Designing a nanobody against a Sel1 repeat family protein

The target was a Sel1 repeat family protein from Burkholderiaceae, possibly a single domain of it: MSKYFLEGREVPETDAASAWFAHAASSGIEISRAIDIWEDAATLEGDNSRLAVGEAGIRIEFTTKK

The starting binder was this nanobody: QVKLQQSGGGLVQPGGSLRLSCAASESILGDYFWGWYRQAPGNQRELVATIMRRGLKFYADSVKGRFTISRDNAKNTVYLQMNNLEPGDTAVYYCNLQIRNPRGTWDEYWGQGTQVTVSS

Folding the sequences together gives this model.
């Protein structure tokens, strides 16, 4: 289960996602692209997408445990 | 070819409720997500709500707390429950389905549109 941080504070996924989608809307990013980035950022291979959500102040920390 | 059929909508008074439905013509396999959009005359189409494949929901600020998106995967259907409707909610509402393709992009499908009119 991943942990989500917004501006350095741990937050529920829903709060981090809301911040991302608000940032994407204000930045002119289409919703399908914003969703793609968000879901890709939650994968181990999603380094570029994690950089993109990082522009909105979001950091995702993976856990290796169930 | 996936086709989307919308139902619901109509004329209601301010404060009223409506439920919109949108059904896909066939079972959807793989990764997909649903959205509801609306377009008032003279305006661009705007996102109202989306429900992602993992069930995470997003709402436009103007509808938060009043609208609820939900889905029934067994019926290939998405819903929009609209409560406490205001005249500003008057628009044509469109459902949107996006399905992940093997090329790593999204195939996009739109419903035909359903008029919602909120007027005293």
């Amino acid at each position: 289960m991943s942990k989500y941080f917004l501006e350095g504070r741990e937050v529920p996924e829903t709060d981090a996602a809301s911040a991302w989608f608000a940032h994407a809307a204000s930045s002119g990013i289409e919703i399908s692209r914003a969703i793609d980035i968000w879901e890709d950022a939650a994968t181990l291979e999603g380094d570029n997408s994690r950089l993109a959500v990082g522009e909105a102040g979001i950091r995702i920390e993976f856990t290796t445990k169930k | 070819q996936v086709k989307l059929q919308q139902s619901g909508g109509g004329l209601v008074q301010p404060g009223g409720s409506l439920r919109l439905s949108c059904a896909a013509s066939e079972s959807i396999l793989g990764d997909y997500f649903w959205g509801w959009y609306r377009q008032a005359p003279g305006n661009q189409r705007e996102l109202v709500a989306t429900i992602m494949r993992r069930g995470l929901k997003f709402y436009a600020d103007s509808v938060k707390g009043r609208f609820t998106i939900s889905r029934d995967n067994a019926k290939n259907t998405v819903y929009l429950q609209m409560n406490n409707l205001e005249p500003g909610d008057t628009a044509v509402y469109y459902c949107n389905l996006q399905i992940r393709n093997p090329r790593g992009t999204w195939d996009e499908y739109w419903g035909q549109g359903t008029q919602v009119t909120v007027s005293s």

The site lay on helices, where the target's F21, I31 and I35 offered a hydrophobic surface flanked by the acidic E13, D36 and E39. The nanobody met it with CDR2, helped by F33 in CDR1, L47 in the framework and R100 in CDR3. Numbering runs sequentially along each chain and follows no antibody scheme.

Nothing here was measured: the structures were computed, and every statement about binding was inferred from them. Each round made replacements in the best design so far, which we'll call the template.

Round 1. We began with F33Y in CDR1, where the phenylalanine rested against the target's S32 and I35. The predicted outcome was no real change in binding, so F33 stayed. The tyrosine hydrogen-bonded to the target's D36 and leaned on E39, but the binder shifted and its R100 lost a salt bridge to D36. Gains and losses probably cancelled.

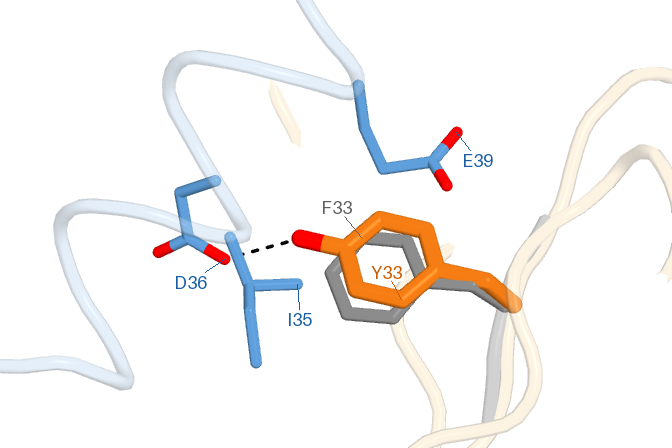
F33Y near the target's I35, D36 and E39, with the old binder laid onto the new pose; in the close-ups, old side chains are gray, new ones orange and target residues blue. The close-ups each come from a single predicted structure, whose polar contacts are dashed; the text goes by what most predictions agree on, which may be fewer bonds.

Round 2. L56G removed a CDR2 side chain that touched the target's T14. It appeared detrimental to predicted binding and was dropped. The variant could not be placed reliably on the target. Glycine offers no hydrophobic side chain and loosens a loop, and either effect could have mattered.

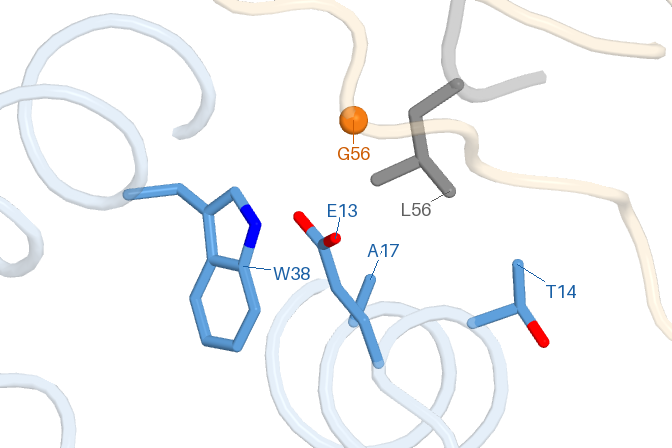
L56G with the target's E13, T14, A17 and W38.

Round 3. R54K exchanged one positive residue for another at the CDR2 salt bridge to the target's E13. Predicted affinity fell relative to the template, which kept R54. No dependable binding arrangement emerged. Charge alone was apparently insufficient, perhaps because arginine reaches farther and can hold a carboxylate through paired hydrogen bonds.

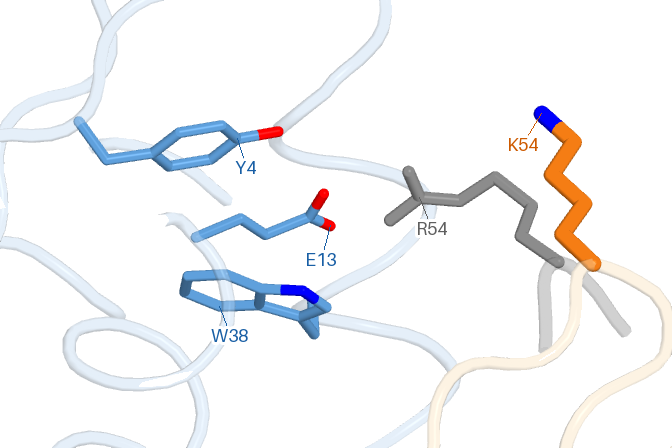
R54K laid onto the earlier pose, with the target's Y4, E13 and W38.

Round 4. M52L altered the CDR2 residue lying against the target's F21 and I35. The computed outcome was a loss of binding, and the template stood. The variant's position on the target was uncertain. Leucine is hydrophobic too, so its branched shape may have fitted poorly where the flexible methionine could adapt.

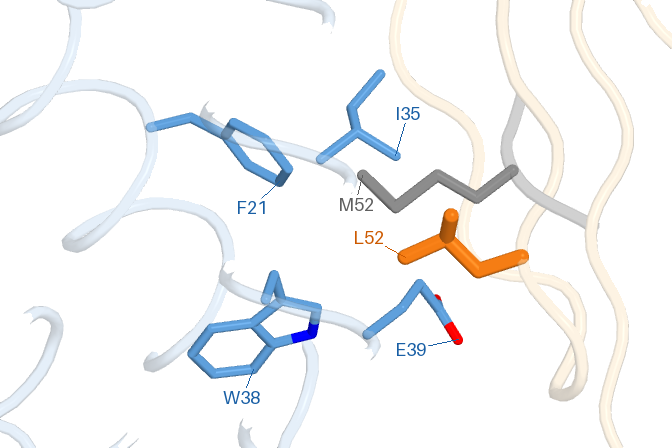
M52L with the target's F21, I35, W38 and E39.

Round 5. F58Y/T105G changed a CDR2 ring that touched the target's F21 and a CDR3 residue with no consistent contact. The pair appeared beneficial to predicted binding and became the template. In a shifted pose, Y58 spanned the target's F21, I31 and I35, while G105 only grazed D40. The binder's R100 left D36 for other acidic partners, and its R53 hydrogen-bonded to the backbone of the target's A42. Broader hydrophobic coverage and a more pliable CDR3 are both plausible explanations, but neither replacement was tested alone.

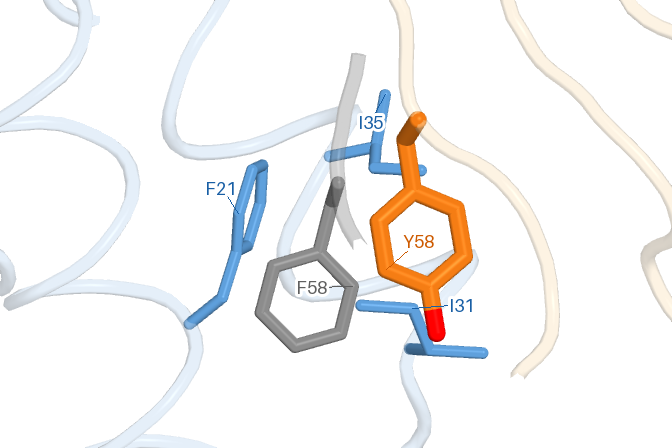
F58Y with the target's F21, I31 and I35.

Round 6. R100Q neutralized the CDR3 arginine, which now formed salt bridges with the target's D40 and E45, and both touched and hydrogen-bonded to T43. Predicted affinity fell sharply, so R100 stayed. No convincing complex was found. Glutamine can donate hydrogen bonds but carries no charge, and this pose seemed to depend on a long, positive side chain reaching that acidic patch.

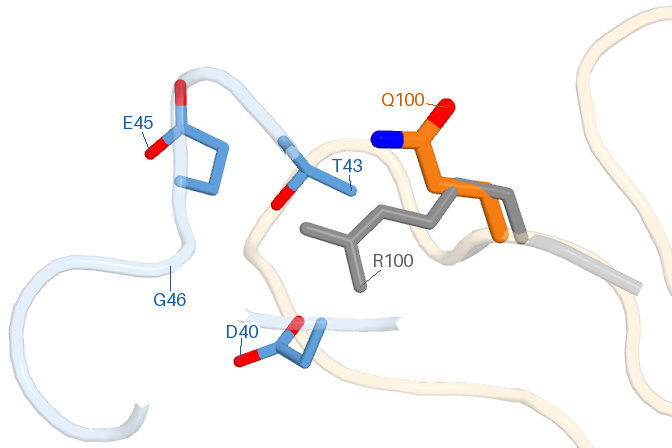
R100Q with the target's D40, T43, E45 and G46.

Round 7. M52Y/R100L replaced that arginine along with the methionine that contacted the target's F21, I35 and E39. The modelled outcome was a large loss of binding, and both were discarded. The binder had no well-defined placement. Tyrosine may have crowded position 52, but given round 6, losing the arginine could have been enough.

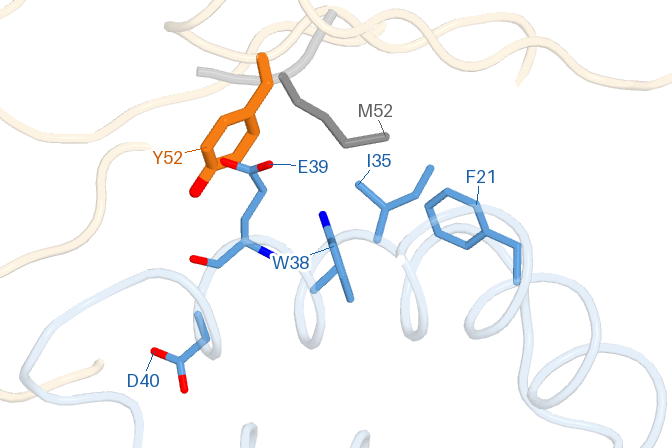
M52Y laid onto the earlier pose, with the target's F21, I35, W38, E39 and D40.

Round 8. F33D/R100L again removed the arginine's links to the target's D40, T43 and E45, together with a ring that now leaned on E39. The pair appeared severely detrimental to predicted binding and was not kept. The docking was again unreliable. Adding a negative charge and removing a positive one would both be expected to suit this acidic surface poorly, though their effects could not be separated.

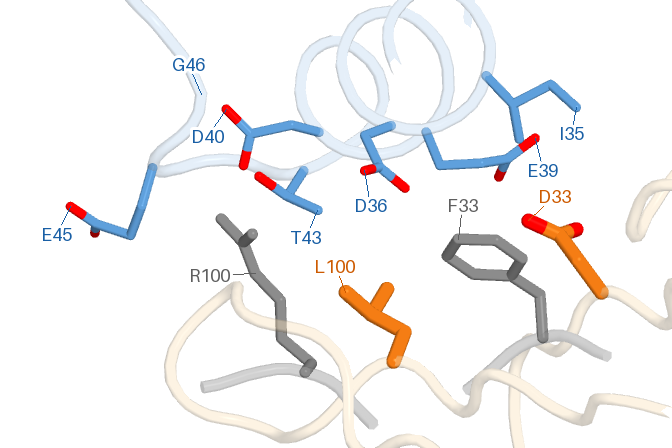
F33D/R100L with the target's I35, D36, E39, D40, T43, E45 and G46.

Round 9. K57L changed a CDR2 lysine that had no steady contact with the target. Predicted affinity stayed level, and the template was unchanged. Leucine found no partner either, which probably explains the indifference. The binder's R53 lost its hydrogen bond to the target's A42 at no evident cost.

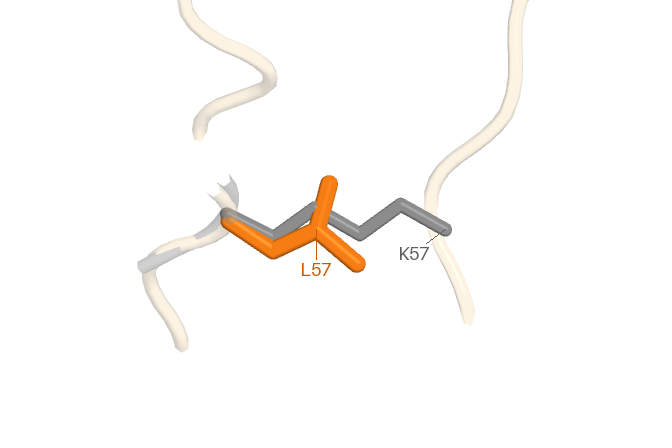
K57L, with no target residue close enough to draw.

Round 10. Y58L/R100L replaced the ring covering the target's F21, I31 and I35, and the arginine engaging D40, T43 and E45. The predicted outcome was a large loss of binding, so the template stood. No trustworthy pose was obtained. Leucine may cover the hydrophobic patch less well than a ring, but the missing arginine again clouded the interpretation.

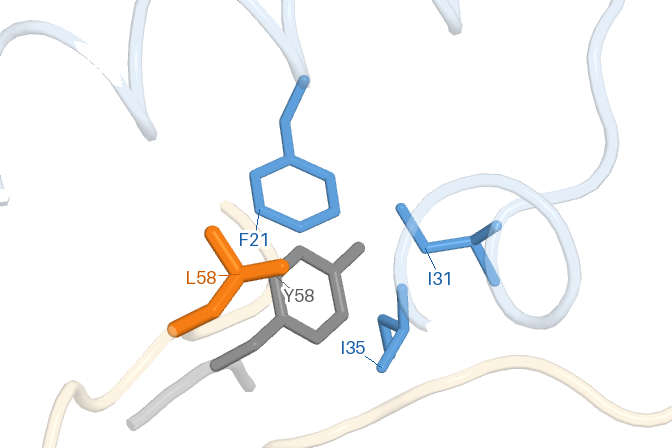
Y58L with the target's F21, I31 and I35.

Round 11. E108P altered a CDR3 glutamate that made no regular contact with the target. It appeared beneficial to predicted binding and joined the template. Proline did not engage the target either. However, the binder's W106 now lay against the target's D36 and hydrogen-bonded to its backbone, and F33 regained I35, while R53 let go of A42. Proline may have stiffened the loop in a useful shape, and removing a negative charge may have eased the approach to an acidic target.

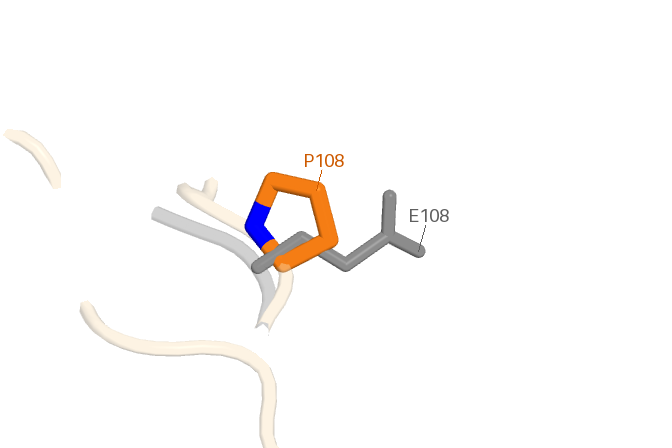
E108P, with no target residue close enough to draw.

Round 12. K57L was tried on this new template, where the lysine still lacked a steady partner. Computed affinity stayed level, and K57 was retained. Leucine again made no lasting contact, so the side chain's identity seemed to matter little. The binder's W106 picked up the target's D40 without apparent benefit.

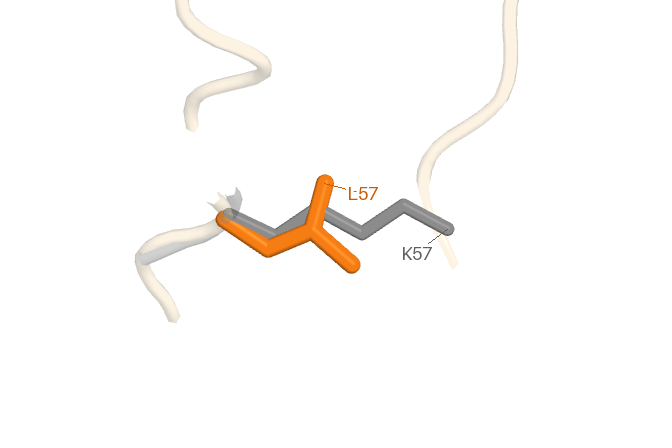
K57L on the updated template, with no target residue near enough to show.

Round 13. Y58I/W106K replaced two aromatics: Y58, now on the target's I31 and I35, and W106, which lay against D36 and E39 and hydrogen-bonded to the D36 backbone. The predicted outcome was a large loss of binding, and neither was carried forward. The complex could not be modelled with confidence. Lysine might suit acidic neighbors, but any such benefit apparently failed to offset the loss of both broad rings.

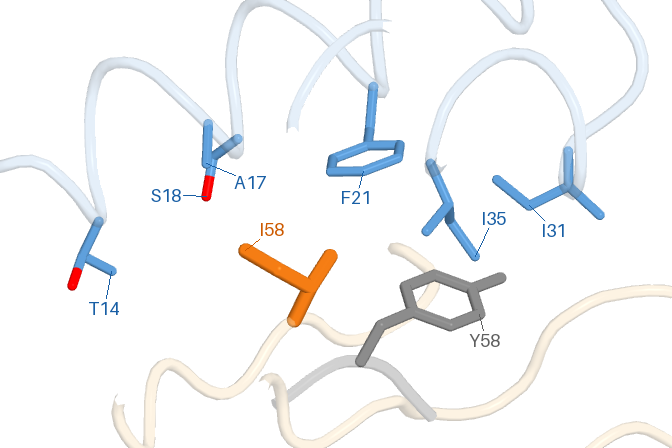
Y58I with the target's T14, A17, S18, F21, I31 and I35.

Round 14. Y58V changed only the tyrosine that contacted the target's I31 and I35. It appeared strongly detrimental to predicted binding, so Y58 stayed. Valine touched just F21, and new contacts from the binder's L47 to I35 and M52 to W38 did not compensate. With position 58 isolated, the likely lesson was that this patch needs a large, flat side chain, consistent with the leucine and isoleucine variants.

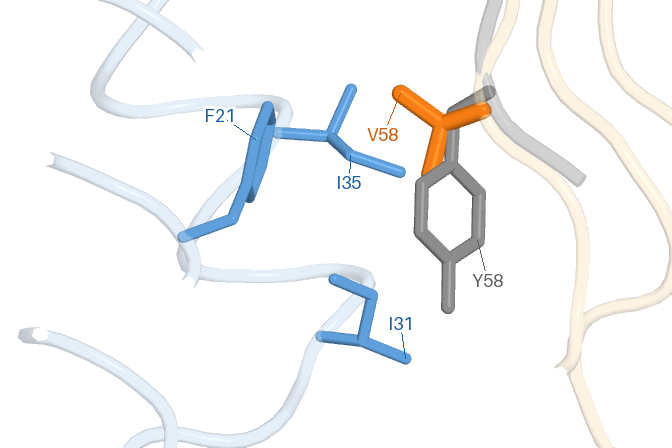
Y58V with the target's F21, I31 and I35.

Round 15. R54T put a short, neutral residue at the salt bridge to the target's E13. Predicted affinity fell, and R54 was kept. Threonine held no steady contact, and the binder shifted, bringing its own D31 close to the target's like-charged E39. As with lysine, the loss suggested that E13 was best served by arginine's reach and geometry.

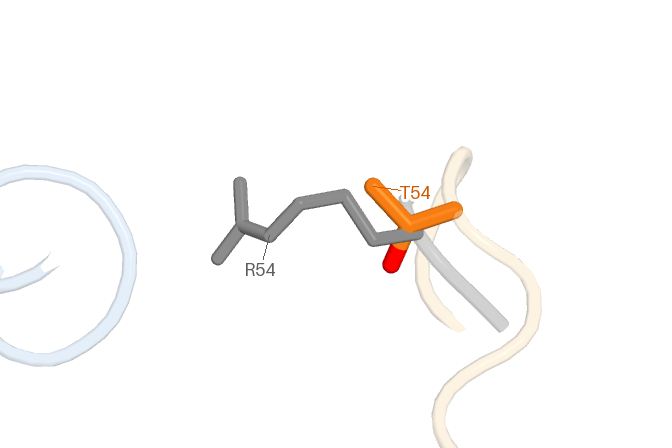
R54T, with the old binder laid onto the new pose and no target residue close enough to draw.

Round 16. M52T shortened the side chain that contacted the target's F21, I35 and E39. The computed outcome was a gain in binding, and this became the template. Threonine kept only I35, but the pose shifted. The binder's F33 moved from E39 to S32, T50 moved from I35 to I31, and L56 gained A17, while Y37 lost S32. A smaller residue may have let CDR2 settle more snugly, which would fit the poorer predictions with leucine and tyrosine, though those came on earlier templates.

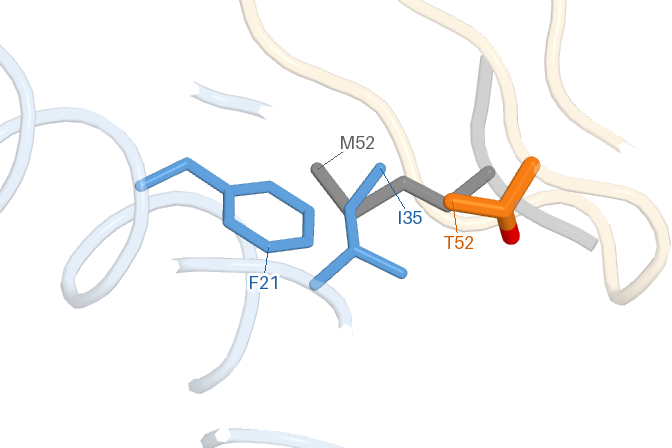
M52T with the target's F21 and I35, the old binder laid onto the new pose.

Round 17. T50K changed the CDR2 threonine resting on the target's I31. It appeared highly detrimental to predicted binding and was dropped. The variant found no clear seat on the target. A long, charged side chain probably could not be accommodated against this hydrophobic surface.

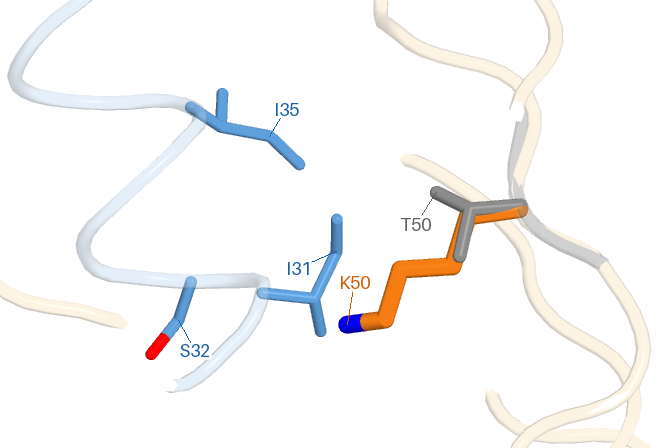
T50K laid onto the earlier pose, with the target's I31, S32 and I35.

Round 18. R100T replaced the CDR3 arginine, which by now was paired with the target's D36 again. Predicted affinity stayed level, and the template kept R100. Threonine made no consistent contact, so this salt bridge seemed dispensable. The contrast with round 6 suggested that the arginine's value depended on the pose, being high when it engaged D40, T43 and E45.

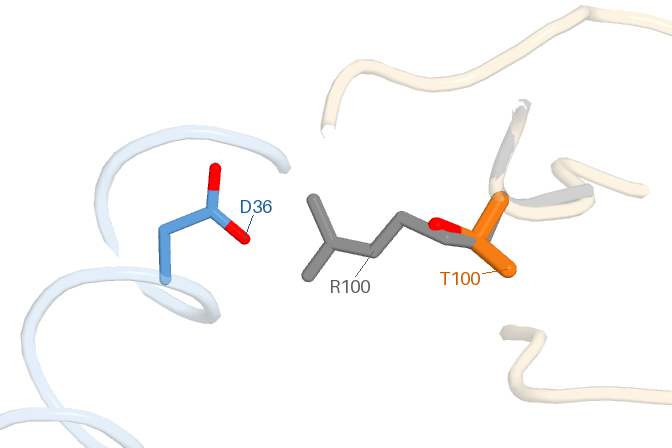
R100T with the target's D36.

The best design carried M52T/F58Y/T105G/E108P. It had a confidently modelled interface and was predicted to bind far better than the start: QVKLQQSGGGLVQPGGSLRLSCAASESILGDYFWGWYRQAPGNQRELVATITRRGLKYYADSVKGRFTISRDNAKNTVYLQMNNLEPGDTAVYYCNLQIRNPRGGWDPYWGQGTQVTVSS

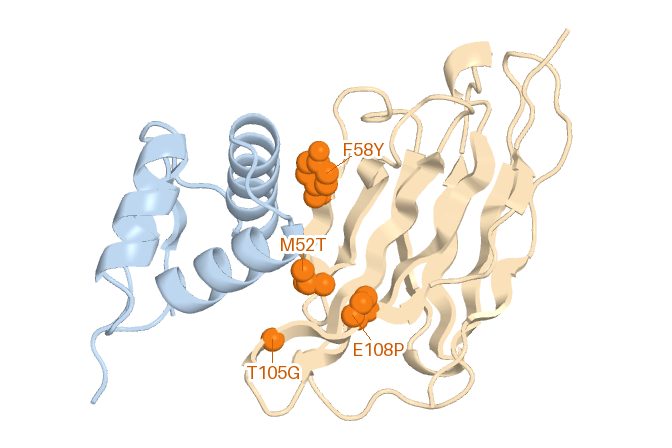
The final complex, with the target pale blue, the binder pale orange and side chains that differ from the start as orange spheres.

So what did this target want? The predictions favored covering its hydrophobic surface with an aromatic at binder position 58, which finally lay against the target's F21, A22 and A25, and compact residues at 50 and 52, facing I31 and I35. The binder's F33 and L47 completed that cover, while L56 lay along the target's E13, T14, A17 and F21. At the acidic rim they favored arginine at 54, which ended up bridging E13 and E39. In CDR3 they favored proline at 108, with W106 touching the target's S32 and hydrogen-bonding to D36.

The binder's R100 mattered in one pose and was replaceable in the last. Position 57, whose final hydrogen bond to the target's S18 came from the backbone, had tolerated leucine. The predictions argued against aliphatic residues at 58, leucine or probably anything bulky at 52, lysine at 50, glycine at 56, and lysine or threonine at 54.